# Reshaping a minibinder for a BppU N-terminal domain-containing protein

Our target was a BppU N-terminal domain-containing protein.

Target sequence: MSNFVFKRGDTFNLNLQLVDMDDALQYPANDVRRAIDLTGYTFTSQVKTLDGTAVATLTCAVLNQSTQKGWLNVKSEASTAAWPLGLCQMDIKAVVSGTTQHTETLTFQVIDGVTA

Starting binder: QHKRPIALKIALPPSDDSSFSIDEEEASEGEYRFDEDSGNYYYYYFDEKTGNYILVVNLYFYN

Every structure and binding effect here was predicted by computer, not measured at the bench.

## K9L+E26K+Y42M

The predicted effect of K9L+E26K+Y42M on binding was strongly negative. Binder K9 had paired backbones with target Q17, E26 had only grazed target N3, and Y42 had hydrogen-bonded to N3 while resting on target F4. Losing that tyrosine may have mattered, but the mutant had no reliable placement to inspect. The starting design remained the incumbent.

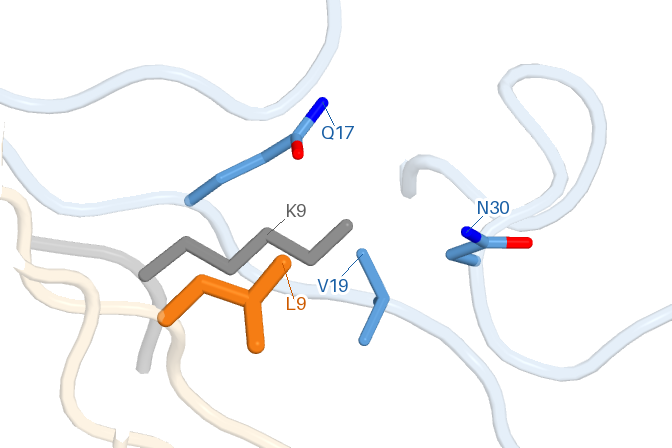
K9L, with the old side chain in gray, the new in orange, and target Q17, V19 and N30 in blue. The close-ups each come from a single predicted structure, whose polar contacts are dashed; only those that persist from model to model count as bonds in the text.

## I10R+F20H+F61V

So, I10R+F20H+F61V versus the incumbent: the mutant was predicted to bind far more weakly. No convincing complex emerged. Binder F20 had nestled among target F4, F12, L14 and F108, F61 against target L18, A94 and Q101 through T103, and I10 near target L16. Added polarity or lost bulk could have disturbed any of these largely greasy spots.

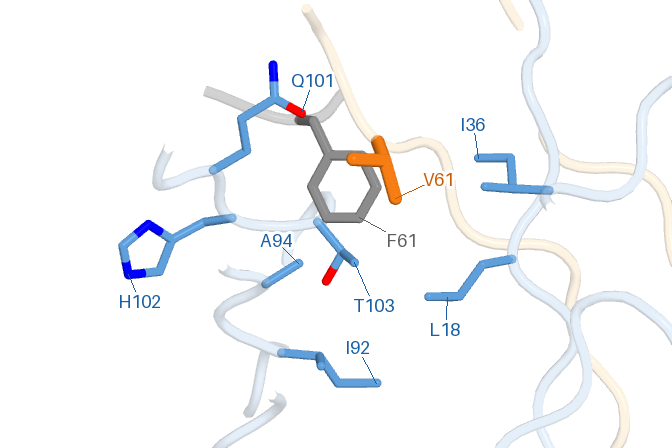
F61V near target L18, A94 and Q101 through T103.

## S21Y+N40L

In the S21Y+N40L mutant, the binder's modelled hold on the target was stronger. On binder strand 2, Y21 kept the backbone bond to target V5 and added packing against V5 and K7. On strand 4, L40 traded a hydrogen bond to target T105's backbone for contact with E104 and L106. Either replacement may have helped by burying more surface, and both were carried forward.

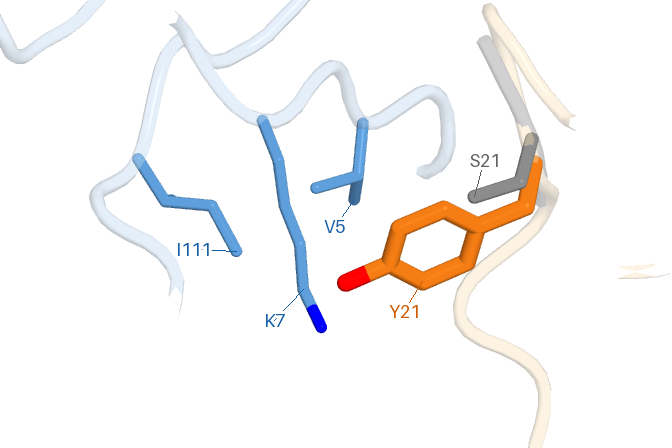
S21Y beside target V5, K7 and I111.

## I6V+S19D

The binder with I6V+S19D underperformed the incumbent in the predictions. Its V6 reached target L18, where isoleucine had made only glancing contacts nearby. In a binder loop, D19 left target F6 and moved its hydrogen bond from the backbone of T11 to that of N13. Perhaps a charge sat poorly beside this aromatic patch.

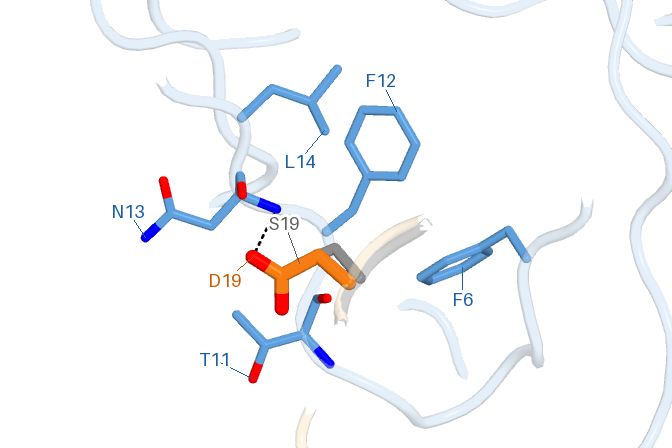
S19D among target F6, T11, F12 and N13.

## F20N+I22V+F61M

F20N+I22V+F61M was a large loss for predicted binding. The mutant could not be placed with confidence. Binder I22 had merely brushed target N3 and F4, whereas both phenylalanines had been well packed, so the missing rings were the likelier cause.

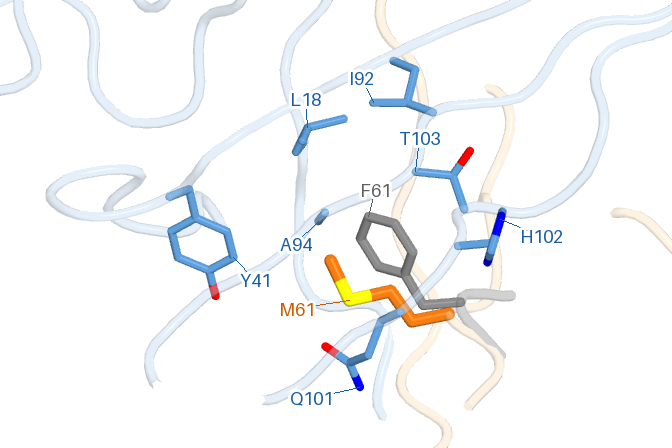
F61M near target L18, A94, Q101 and T103.

## I22Q+F61N

The computed interaction between the target and the I22Q+F61N mutant suffered badly. Again, no dependable arrangement appeared. Both replacements put polar amides near hydrophobic target residues, F4 for binder position 22 and L18 for position 61, where shedding water would probably be costly.

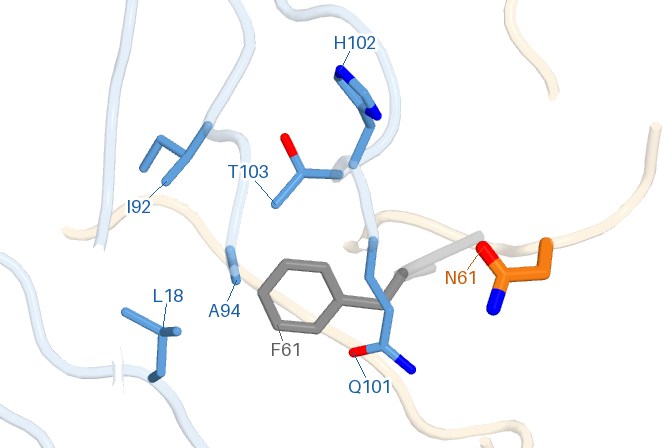
F61N, laid onto the earlier design's pose, near target L18, A94 and Q101.

## I22V+E26K+F61M

The predicted effect of I22V+E26K+F61M was roughly neutral, and the incumbent stayed. Binder V22 leaned on target F4, loop position 26 still had no steady partner, and M61 kept only target Q101 from the ring's contacts. Notice that I22V+F61M had also accompanied F20N, which pointed to F20N as the trouble there.

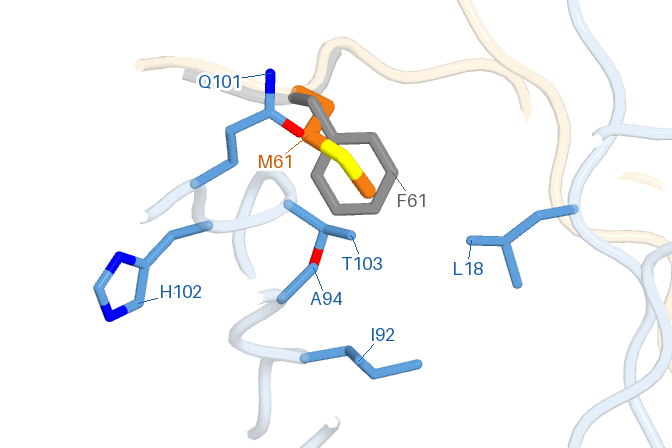
F61M with target L18 and Q101 through T103.

## L8F+S19Y+Y21R

So, L8F+S19Y+Y21R versus the incumbent: predicted binding was much weaker. On binder strand 1, F8 reached beyond target L18 to residues including F43, L72 and I92. But binder Y19 exchanged target F6, T11 and F12 for N13 and L14, while R21 and D23 lost their backbone bonds to target V5 and N3. Extra packing apparently could not repay a loosened strand pairing.

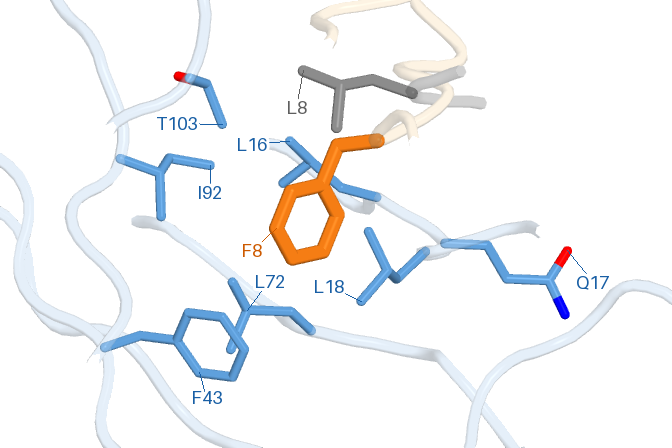
L8F among target L18, F43, L72 and I92.

## F20S+L59M

In the F20S+L59M mutant, the binder's expected hold was far weaker. There was no trustworthy complex to examine. Binder L59 had lain against target T103 and E104, but the more drastic replacement was at 20, where a small, polar serine could hardly fill the ring's place.

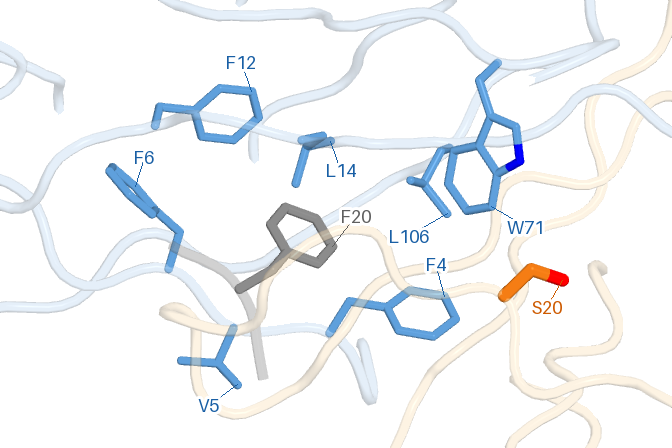
F20S, superimposed on the earlier design's pose, near target F4, F12 and L14.

## L8V+F20Y+D35H

The binder with L8V+F20Y+D35H fell far below the incumbent in predicted binding. Its V8 kept target L18 and added L16. Y20 hydrogen-bonded to target N13's backbone but lost F12 and F108. H35 surrendered aspartate's bonds to target N3, and binder D37 lost those to target M1 and S2. Either disruption could have been responsible.

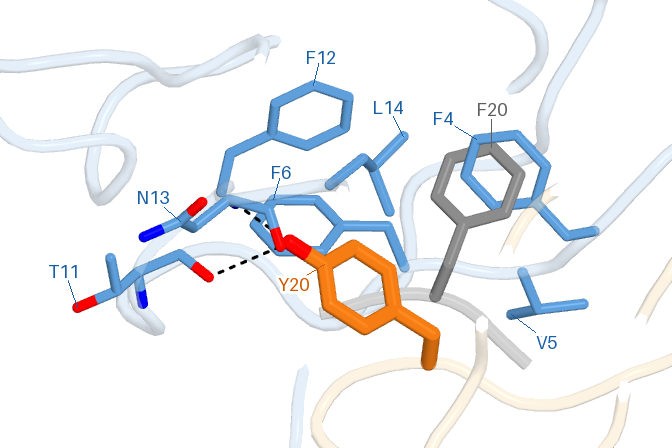
F20Y among target F4, F6, F12, N13 and L14.

## L59M

L59M alone was a gain for predicted binding, and it joined the incumbent. On binder strand 5, methionine touched target T103 and E104, just as leucine had. Binder D37 gained a bond to target T107 while Y21 lost target K7, so the contacts offered no clear explanation. The result did implicate F20S in the earlier pair.

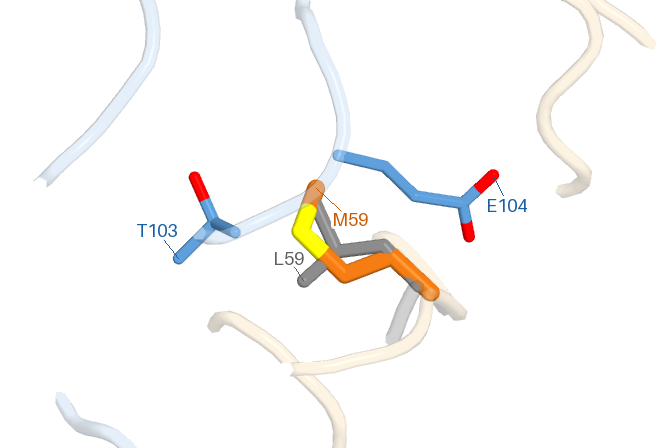
L59M beside target T103 and E104.

## I10G

The modelled interaction between the target and the I10G mutant suffered severely. Binder I10 had only skimmed target L14, N15 and L16, yet without it no reliable fit emerged. Why? Glycine is flexible and a poor strand former, so it may have unsettled strand 1, which paired with the target on either side of this position.

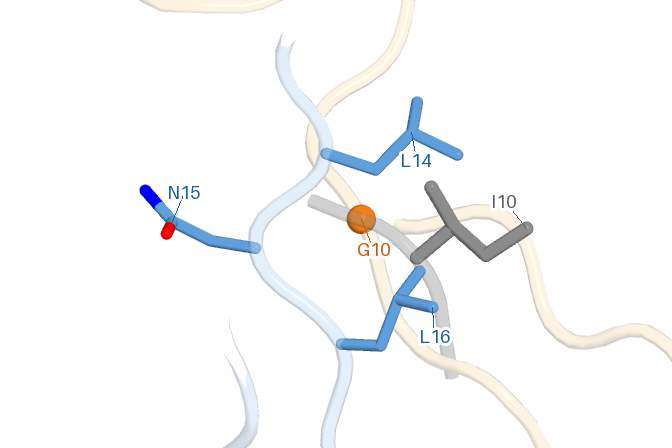
I10G alongside target L14, N15 and L16.

## K9L+R33E+F61M

The computed effect of K9L+R33E+F61M on binding was positive, making this the incumbent. Binder L9 kept the backbone bond to target Q17 and the contact with V19, a nonpolar neighbor that may suit leucine better than lysine. Position 33 had no steady target contact before or after, and M61 retained only target Q101 and T103. No single replacement could be given the credit.

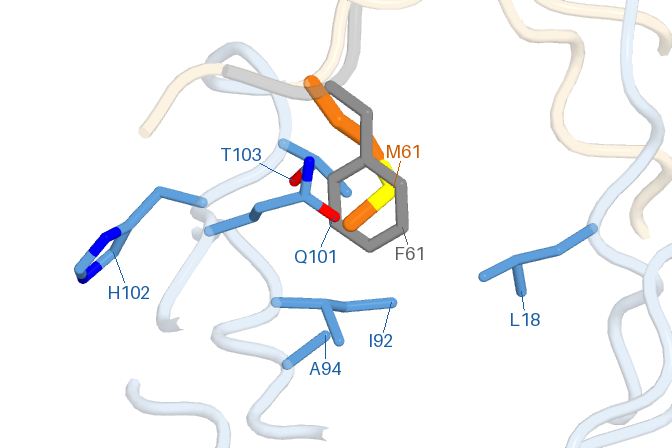
F61M near target L18, A94, Q101 and T103.

## I22V+E26K+V56K

So, I22V+E26K+V56K versus the incumbent: the mutant was expected to bind more weakly. Yet binder V22 settled against target F4, K26 against target M1 and N3, and K56 against target M21, all closer than before. Those contacts did not explain the loss. With the other replacements already seen in a neutral mutant, V56K, which removed a good strand former, was a tentative suspect.

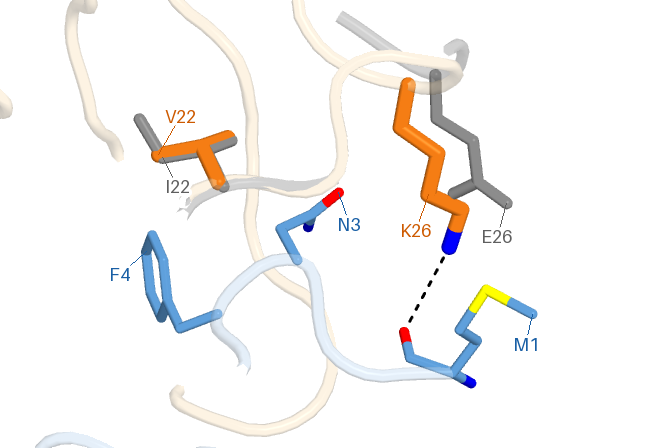
E26K and I22V near target M1, N3 and F4.

## L9M+M61I

In the L9M+M61I mutant, the predicted hold on the target was much weaker. The binder found no convincing position. Its L9 had rested on target V19, and M61 on target Q101 and T103. Isoleucine branches close to the backbone and might fit poorly at 61, like valine earlier, though neither was tested alone.

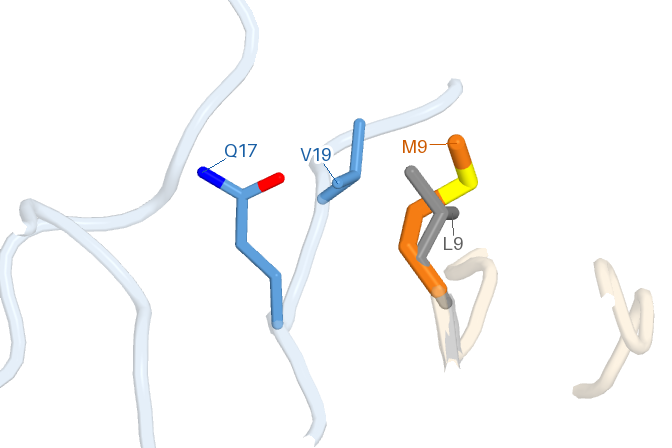
L9M beside target Q17 and V19.

## F20N

The binder with F20N was predicted to underperform the incumbent by a wide margin. Here we had position 20 in isolation. Asparagine only grazed the hydrophobic patch that phenylalanine had occupied, and binder D35 also lost its hold on target N3 and F4. The ring seemed to steady the interface beyond its own neighbors.

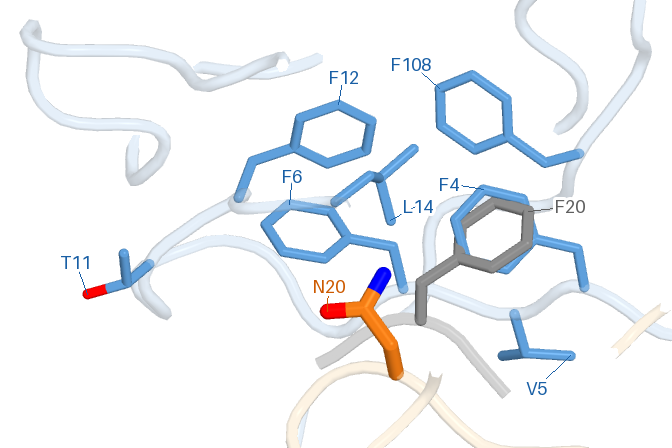
F20N among target F4, F12, L14 and F108.

## P5D+S19N+D35Y

P5D+S19N+D35Y was a heavy loss for computed binding. Binder P5 had paired backbones with target M21, S19 had bonded to target T11's backbone, and D35 to target N3. Bulky tyrosine may have broken those N3 bonds, which also vanished in the mutant carrying D35H, but without a credible complex this remained a guess.

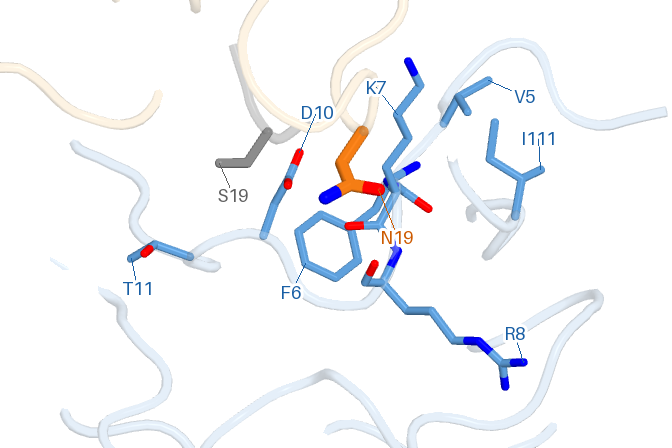
S19N, placed on the earlier design's pose, near target F6, D10 and T11.

## L55D

The predicted interaction between the target and the L55D mutant suffered greatly. On binder strand 5, L55 had covered target F4, and with aspartate no dependable binding mode remained. Swapping a greasy side chain for a negative charge against that ring was probably too costly.

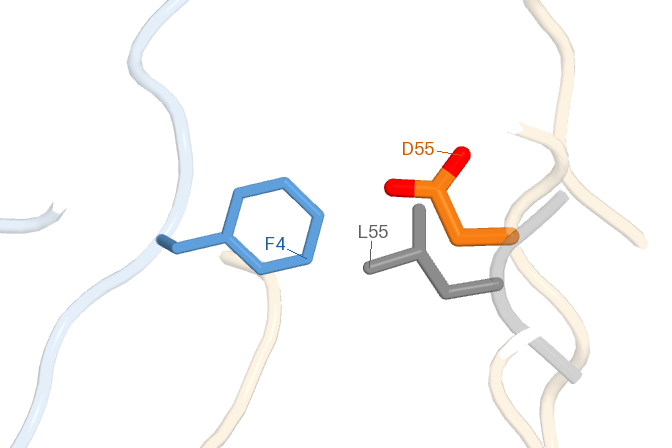
L55D beside target F4.

## K9L+S21Y+R33E+N40L+L59M+F61M together

These replacements made up the best design, which had a confidently modelled interface and far better predicted binding than the start.

Final binder: QHKRPIALLIALPPSDDSSFYIDEEEASEGEYEFDEDSGLYYYYYFDEKTGNYILVVNMYMYN

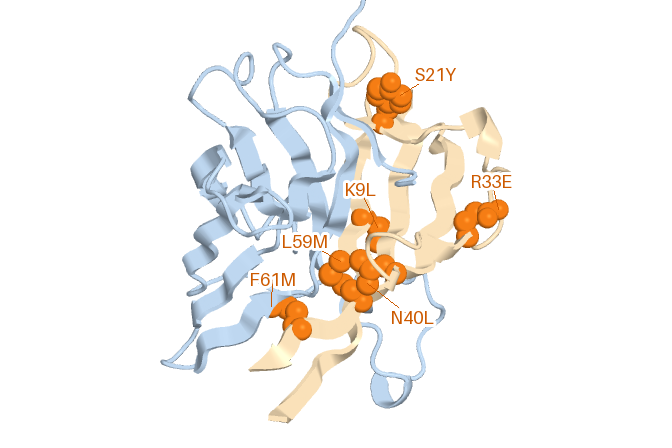
The final complex, with the target pale blue, the binder pale orange and side chains that differ from the start as orange spheres.

So what does this target want? The predictions favored backbone pairing along its strands: binder positions 5 to 11 with target N15 to M21, positions 21 and 23 with V5 and N3, and positions 60 and 62 with E104 and H102.

Among binder side chains, they most clearly favored phenylalanine at 20 and leucine at 55, both against target F4, along with isoleucine over glycine at 10 and methionine over leucine at 59. Less directly, they supported tyrosine at 21, leucines at 9 and 40, a small serine at 19, and the hydrogen bonds from D35 and Y42 to target N3. Position 61 accepted phenylalanine or methionine.

They argued against polar replacements at 20, aspartate at 55 and glycine at 10, and more tentatively against bulky rings at 35 and valine, isoleucine or asparagine at 61. Extra contacts alone were not enough: the favored designs kept both the strand pairing and the hydrophobic cover over target F4.